Side-chain swaps in a minibinder against an EthD domain protein

A tyrosine, set beside a proline in a loop, was the most distinctive residue of a site otherwise rich in small and aliphatic side chains. It belonged to the target, an EthD domain-containing protein from Actinomycetes, which was paired with a 90-residue minibinder. All structures and binding effects described here were inferred by computation, and none was measured.

Target sequence: MNQGTERLADSGGLPCPDSNGSTHKLLVLYPEPADPDHFRDYYVTHHLPLVTRLPGLLAWRYSFDVAATQGETPYFAVFEAEFADAAAMTAARASPQGRQVTADVANYATGGVVVIHYPVQHGTA

Starting binder sequence: GFEVEFILVVNVDGRTYRFVLTYRRDDDVDEEEVREARERWAEGFRRMRAVLERLVRAAEGRDPRLAEALRRIIRALERAERWLMENIFQ

The two are predicted to dock like this:
Amino acid sequence: MNQGTERLADSGGLPCPDSNGSTHKLLVLYPEPADPDHFRDYYVTHHLPLVTRLPGLLAWRYSFDVAATQGETPYFAVFEAEFADAAAMTAARASPQGRQVTADVANYATGGVVVIHYPVQHGTA
Amino acid sequence: GFEVEFILVVNVDGRTYRFVLTYRRDDDVDEEEVREARERWAEGFRRMRAVLERLVRAAEGRDPRLAEALRRIIRALERAERWLMENIFQ
């Protein structure tokens, strides 16, 4: 039973087509901030450099141009990161670097942040 | 399964207001678990809005730019809540 108030502490190889078969993705969605120009400048100049120091980070990507195929989206920006597995993601979030990244979010993300994570199965086209 | 968090941190007049909502969905979750989580999140958003609205009232007249920034946060919160209810807690 989920109480909805539980606070998750990060506080802590390659994206894998091999025998493991899956990686773990962290998806971060940013609702529109009060100051979009500040968000863009701060994120690229100050926040992303912190993100690149995360232990175990395999790949990352982001966009400021989020669109919905139907209806409207509240999201101004999206960030995606990949880790070898859930344990690697949890360790990264709990590390000193992860705590620094988390603490920095308030400097630009005034509309809040939605964080989702899940295991990823890899397919072929 | 998956896990979703909503995090909002607001710094006003030297005070930090931190709001965190978390939901972890197991692979075999039943409909009552989802409904209870939906209700808890709705209450969480109501509480966030109430705090922010109080801060708006405290800032009006004294610091109009702060009051407007807080109103923008409230609007963003409402849109995020709508999206979450439609896409995560449907």

In the starting model, the binder's first strand ran alongside a target strand, making backbone hydrogen bonds to target V113, V115 and H117. The binder's second helix lay across target P31 to A34 and the loop holding that proline and tyrosine, P74 and Y75. Each mutant carried a single swap in the binder and was compared with the reference, meaning the best design up to that point.

The first swap was A76S, in the second helix, where the alanine only grazed target P31, E32 and G111. Computed for A76S was much tighter binding to the target. The serine rested against E32 and hydrogen-bonded to its backbone. Nearby, binder I73 gained contact with target A34, while some contacts lapsed, including a salt bridge from binder R79 to E32. A small hydroxyl able to satisfy a backbone group probably explained the gain. This mutant became the reference.

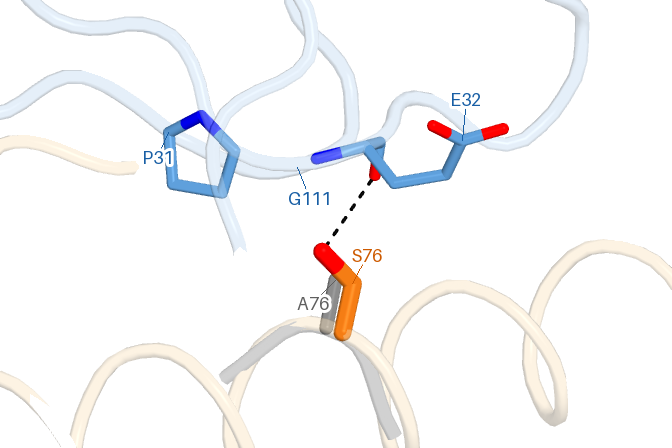
A76S beside target P31, E32 and G111, with the old side chain in gray, the new one in orange and target residues in blue. These views use one predicted model apiece and draw its polar contacts as dashes; the text follows the consensus of the predictions, so the two can differ.

A69R changed an alanine earlier in the same helix that lightly brushed target A34. The complex between the target and this mutant was predicted to hold about as tightly as that of the reference. The arginine leaned on A34, but binder I73 lost its contact there and S76 fitted less closely against target E32. These changes may have cancelled out, and the alanine stayed.

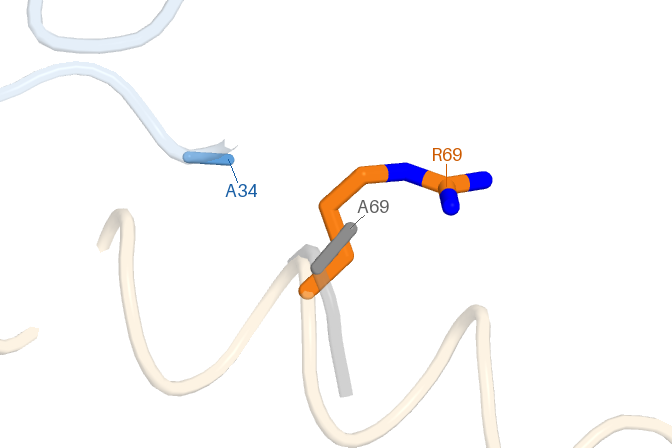
A69R beside target A34.

R79F replaced a helix arginine that hydrogen-bonded to the backbone of target T73 and lay against P74. Set against the reference, the mutant was a far weaker binder in the prediction, and it was dropped. The phenylalanine touched target E72, T73 and P74 but offered no hydrogen bond. With target E32 and E72 close by, this spot probably suited a flexible, positive side chain better than a nonpolar ring.

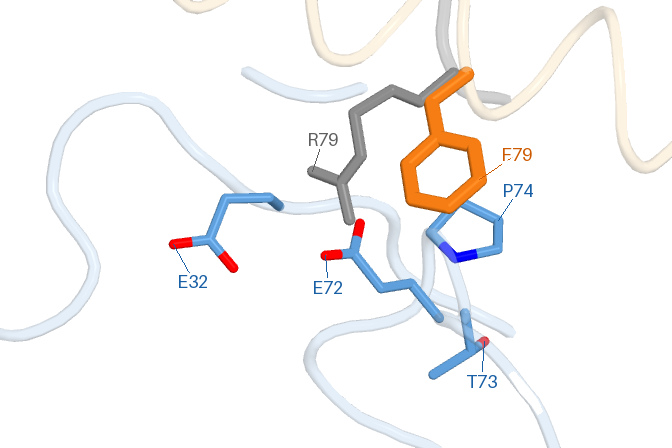
R79F among target E32, E72, T73 and P74.

W83V came one turn further along the helix, where the tryptophan lay on target P74 and Y75. With this swap, modelled binding went down sharply. The valine reached P74 but not Y75, and binder R79 let go of that loop and paired with target E32 instead. Valine was probably too small to span the proline and tyrosine rings, so the tryptophan was kept.

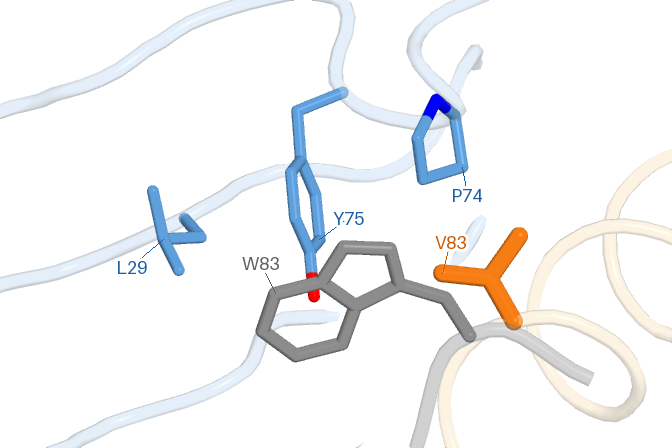
W83V with target L29, P74 and Y75.

N11L altered an asparagine on the first strand that only just reached target A106. The computed call was that binding went down. The leucine found no lasting contact with the target. A likely reading was that this position lay at the wet rim of the interface, where a greasy side chain had nothing to bury itself against. The reference did not change.

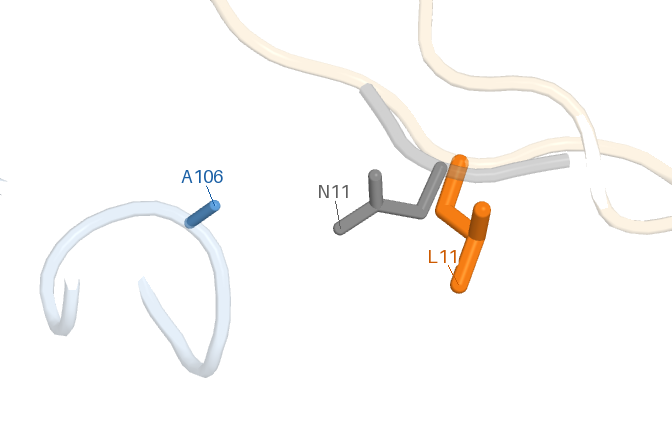
N11L near target A106.

E5Q affected a glutamate in the same strand that formed a salt bridge with target R93 and a backbone hydrogen bond with V115. The calculation gave essentially unaltered binding. The glutamine preserved the backbone pairing and hydrogen-bonded to R93, which suggested that a neutral polar partner served that arginine about as well as a charged one. The glutamate remained.

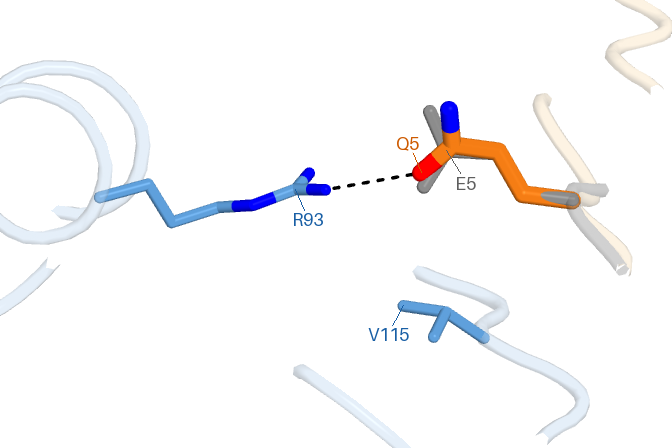
E5Q with target R93 and V115.

W83Y returned to the tryptophan that covered target P74 and Y75. The resulting complex was predicted to hold far less tightly than that of the reference. The new tyrosine met Y75 but not P74, and binder R79 lost its hydrogen bond to target T73. Valine and tyrosine had each kept only part of the tryptophan's footprint, so the breadth of the fused ring seemed to matter more than aromatic character alone. The swap was discarded.

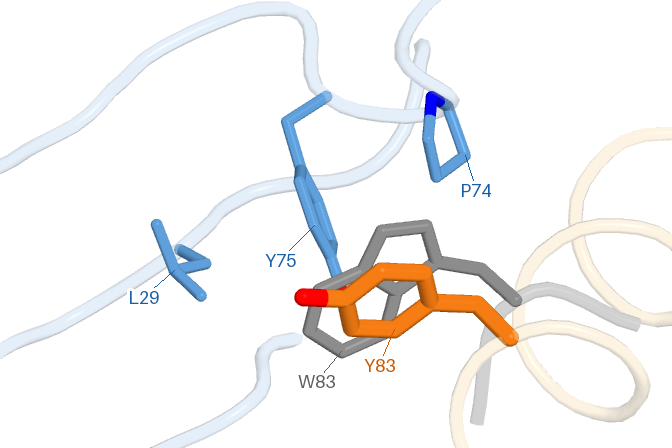
W83Y with target L29, P74 and Y75.

F2M lay at the start of the first strand, where the phenylalanine made only glancing contact with target I116. Compared with the reference, the mutant was a weaker predicted binder. Yet the methionine settled against I116, and binder E3 regained a backbone hydrogen bond to target H117, although binder R79 lost its bond to target T73. The contacts did not clearly explain the result. The phenylalanine stayed.

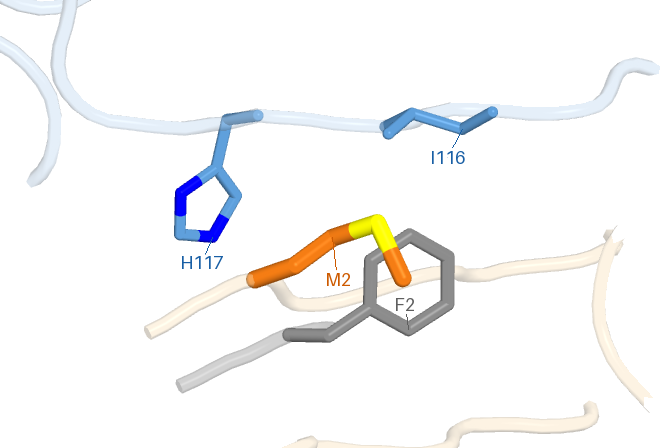
F2M beside target I116 and H117.

S76V replaced the serine introduced earlier, which sat against target E32 and hydrogen-bonded to its backbone. What happened to computed binding was a steep fall. The valine pressed on target P31 and E32 without that bond, and binder I73 came away from target A34. Contacts gained elsewhere, including the salt bridge from binder R79 to E32, did not compensate. Since both alanine and valine fared much worse than serine, the hydroxyl was the likely asset, and the serine was retained.

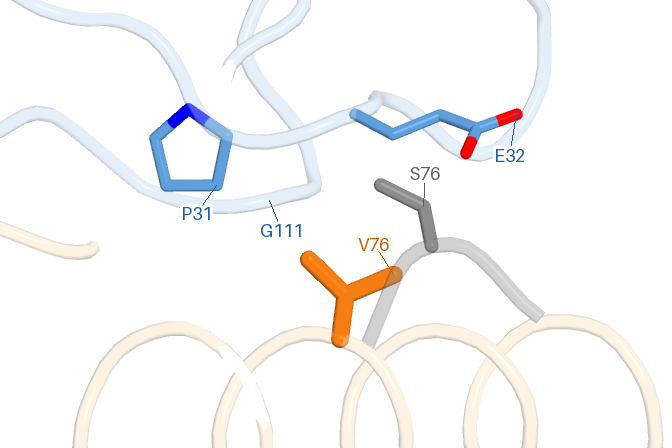
S76V beside target P31, E32 and G111.

N11R revisited the strand asparagine that skimmed target A106. Here the call was that predicted binding went up. The arginine made a hydrogen bond to target N107, and the other contacts were undisturbed. A long, charged side chain could plausibly reach this polar edge while staying comfortable in water, which leucine could not do. This mutant, carrying both A76S and N11R, became the reference.

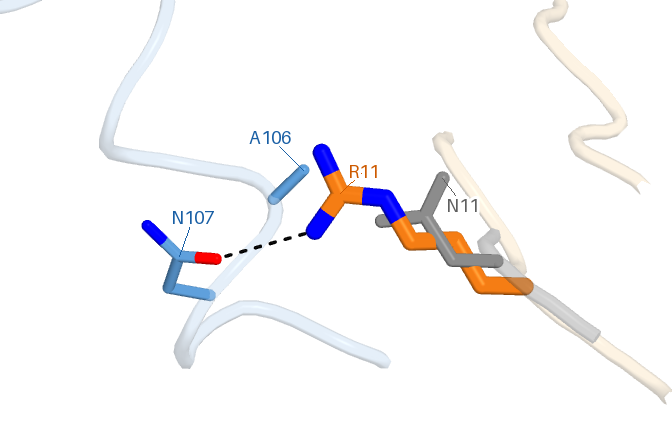
N11R with target A106 and N107.

T22S changed a threonine on the binder's second strand that had no persistent contact with the target. Computed binding was about the same as before. The serine made no lasting contact either, so removing a methyl group outside the interface presumably had little to act on. The threonine was left in place.

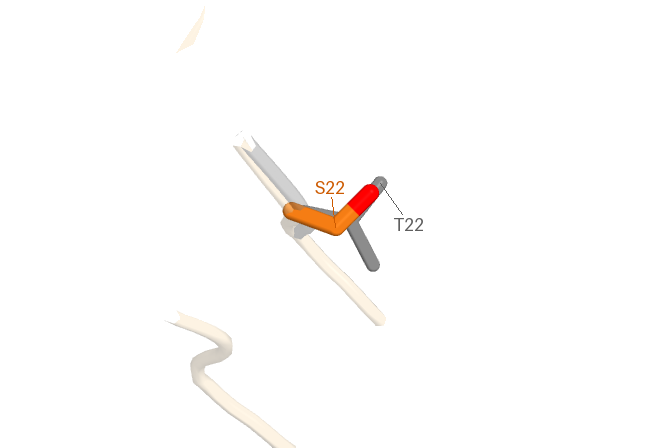
T22S, with no target residue close enough to be drawn.

R11K exchanged the new arginine, hydrogen-bonded to target N107, for the other long basic residue. The modelled complex held about as tightly as that of the reference. The lysine merely brushed target A106 and N107, without the hydrogen bond. That argued against crediting the earlier gain to the bond alone, and the length and positive charge shared by both residues were the likelier cause. The arginine was carried forward.

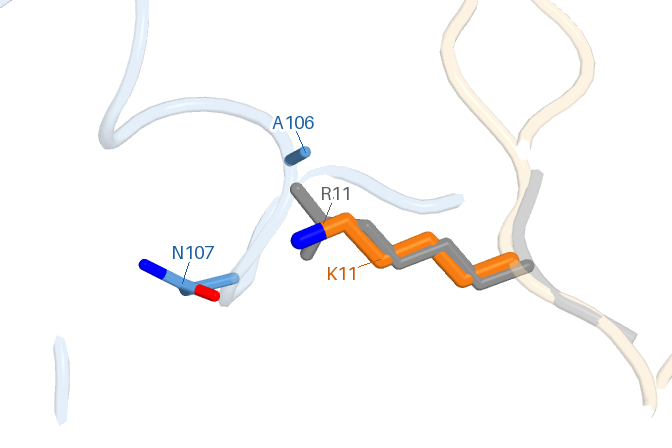
R11K with target A106 and N107.

V9E put an acid in place of a first-strand valine that rested on target A106. Set against the reference, the mutant was predicted to be a roughly equivalent binder. The glutamate also rested on A106, perhaps using the carbon stem of its side chain while its charge faced the solvent. The reference kept its valine.

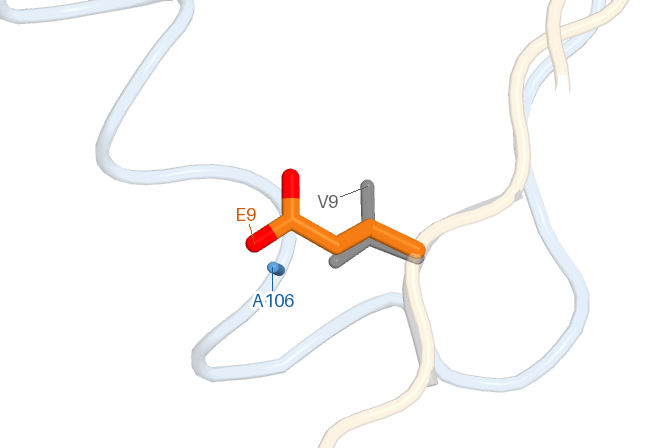
V9E beside target A106.

F6N fell in the middle of the first strand, where the phenylalanine lay across target G112, V113 and V114. With this swap, expected binding dropped a long way. The asparagine scarcely reached V113 and V114, and new contacts from binder F2 and E3 did not make up the difference. The ring probably supplied hydrophobic cover for the target strand that a short amide could not. The mutant was set aside.

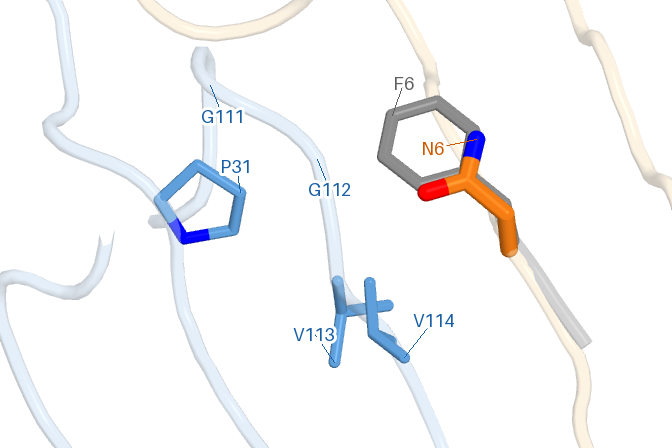
F6N among target P31, G111, G112, V113 and V114.

L84S replaced a leucine in the second helix that leaned on target V114. The computed call was that binding went far down. The serine had no stable contact with the target, while binder F6 lost its hold on target V113 and binder A80 parted from target P31. The leucine appeared to support a nonpolar cluster where the binder's helix and strand met the target together, and it was kept.

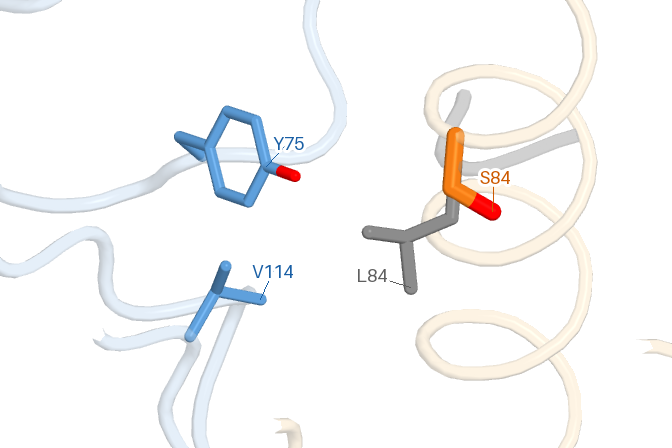
L84S with target Y75 and V114.

R79K changed the helix arginine that bonded to the backbone of target T73 and touched P74. The prediction was for nearly unaltered binding, and the arginine stayed. The lysine remained against P74 but lacked the hydrogen bond, so that bond seemed dispensable. The large penalty for phenylalanine at this position was therefore more likely a matter of lost charge or unsuitable shape.

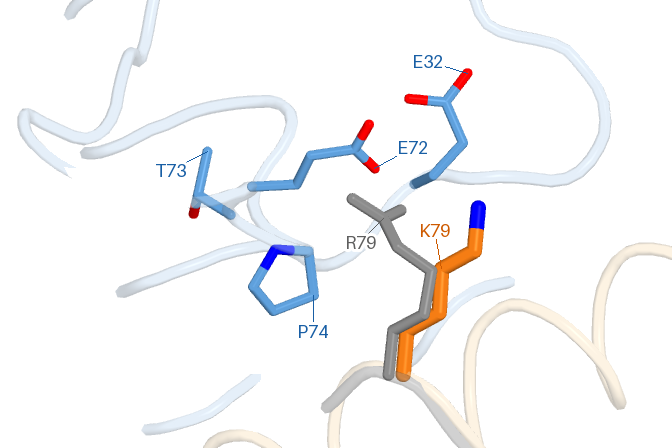
R79K among target E32, E72, T73 and P74.

The best design overall carried A76S and N11R. It was predicted to bind far better than the starting binder, and its interface was modelled with confidence.

Final binder sequence: GFEVEFILVVRVDGRTYRFVLTYRRDDDVDEEEVREARERWAEGFRRMRAVLERLVRAAEGRDPRLAEALRRIIRSLERAERWLMENIFQ

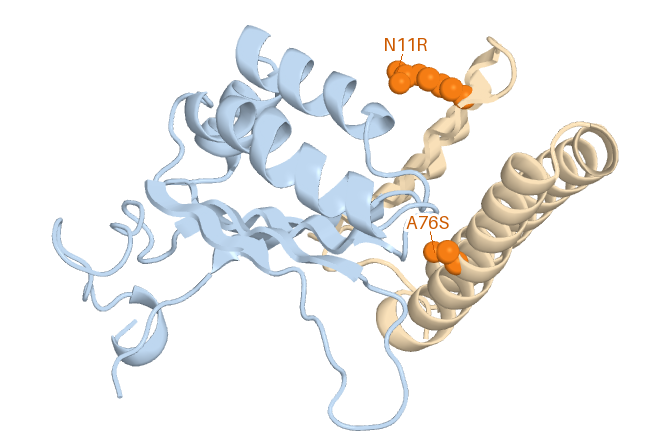
The whole final complex, with the target in pale blue, the binder in pale orange and the side chains from A76S and N11R as orange spheres.

Taken together, the predictions favored a binder that paired one strand with the target strand around V113 and V115 and laid a helix over the neighboring loops. Large nonpolar side chains carried the center: binder F6 across target G112 to V114, binder L84 on target V114, and binder W83 spanning target P74 and Y75. Around them, the models preferred a serine at binder position 76 to meet the backbone of target E32, and long basic side chains at binder positions 11 and 79, where arginine and lysine did about equally well. Phenylalanine was preferred to methionine at position 2, for no clear reason, while positions 5, 9, 22 and 69 tolerated the swaps tried without benefit.

The changes to avoid, according to the predictions, were shrinking the binder's W83, even to another aromatic residue, putting small polar residues at positions 6 or 84, and placing nonpolar side chains at positions 11, 76 or 79.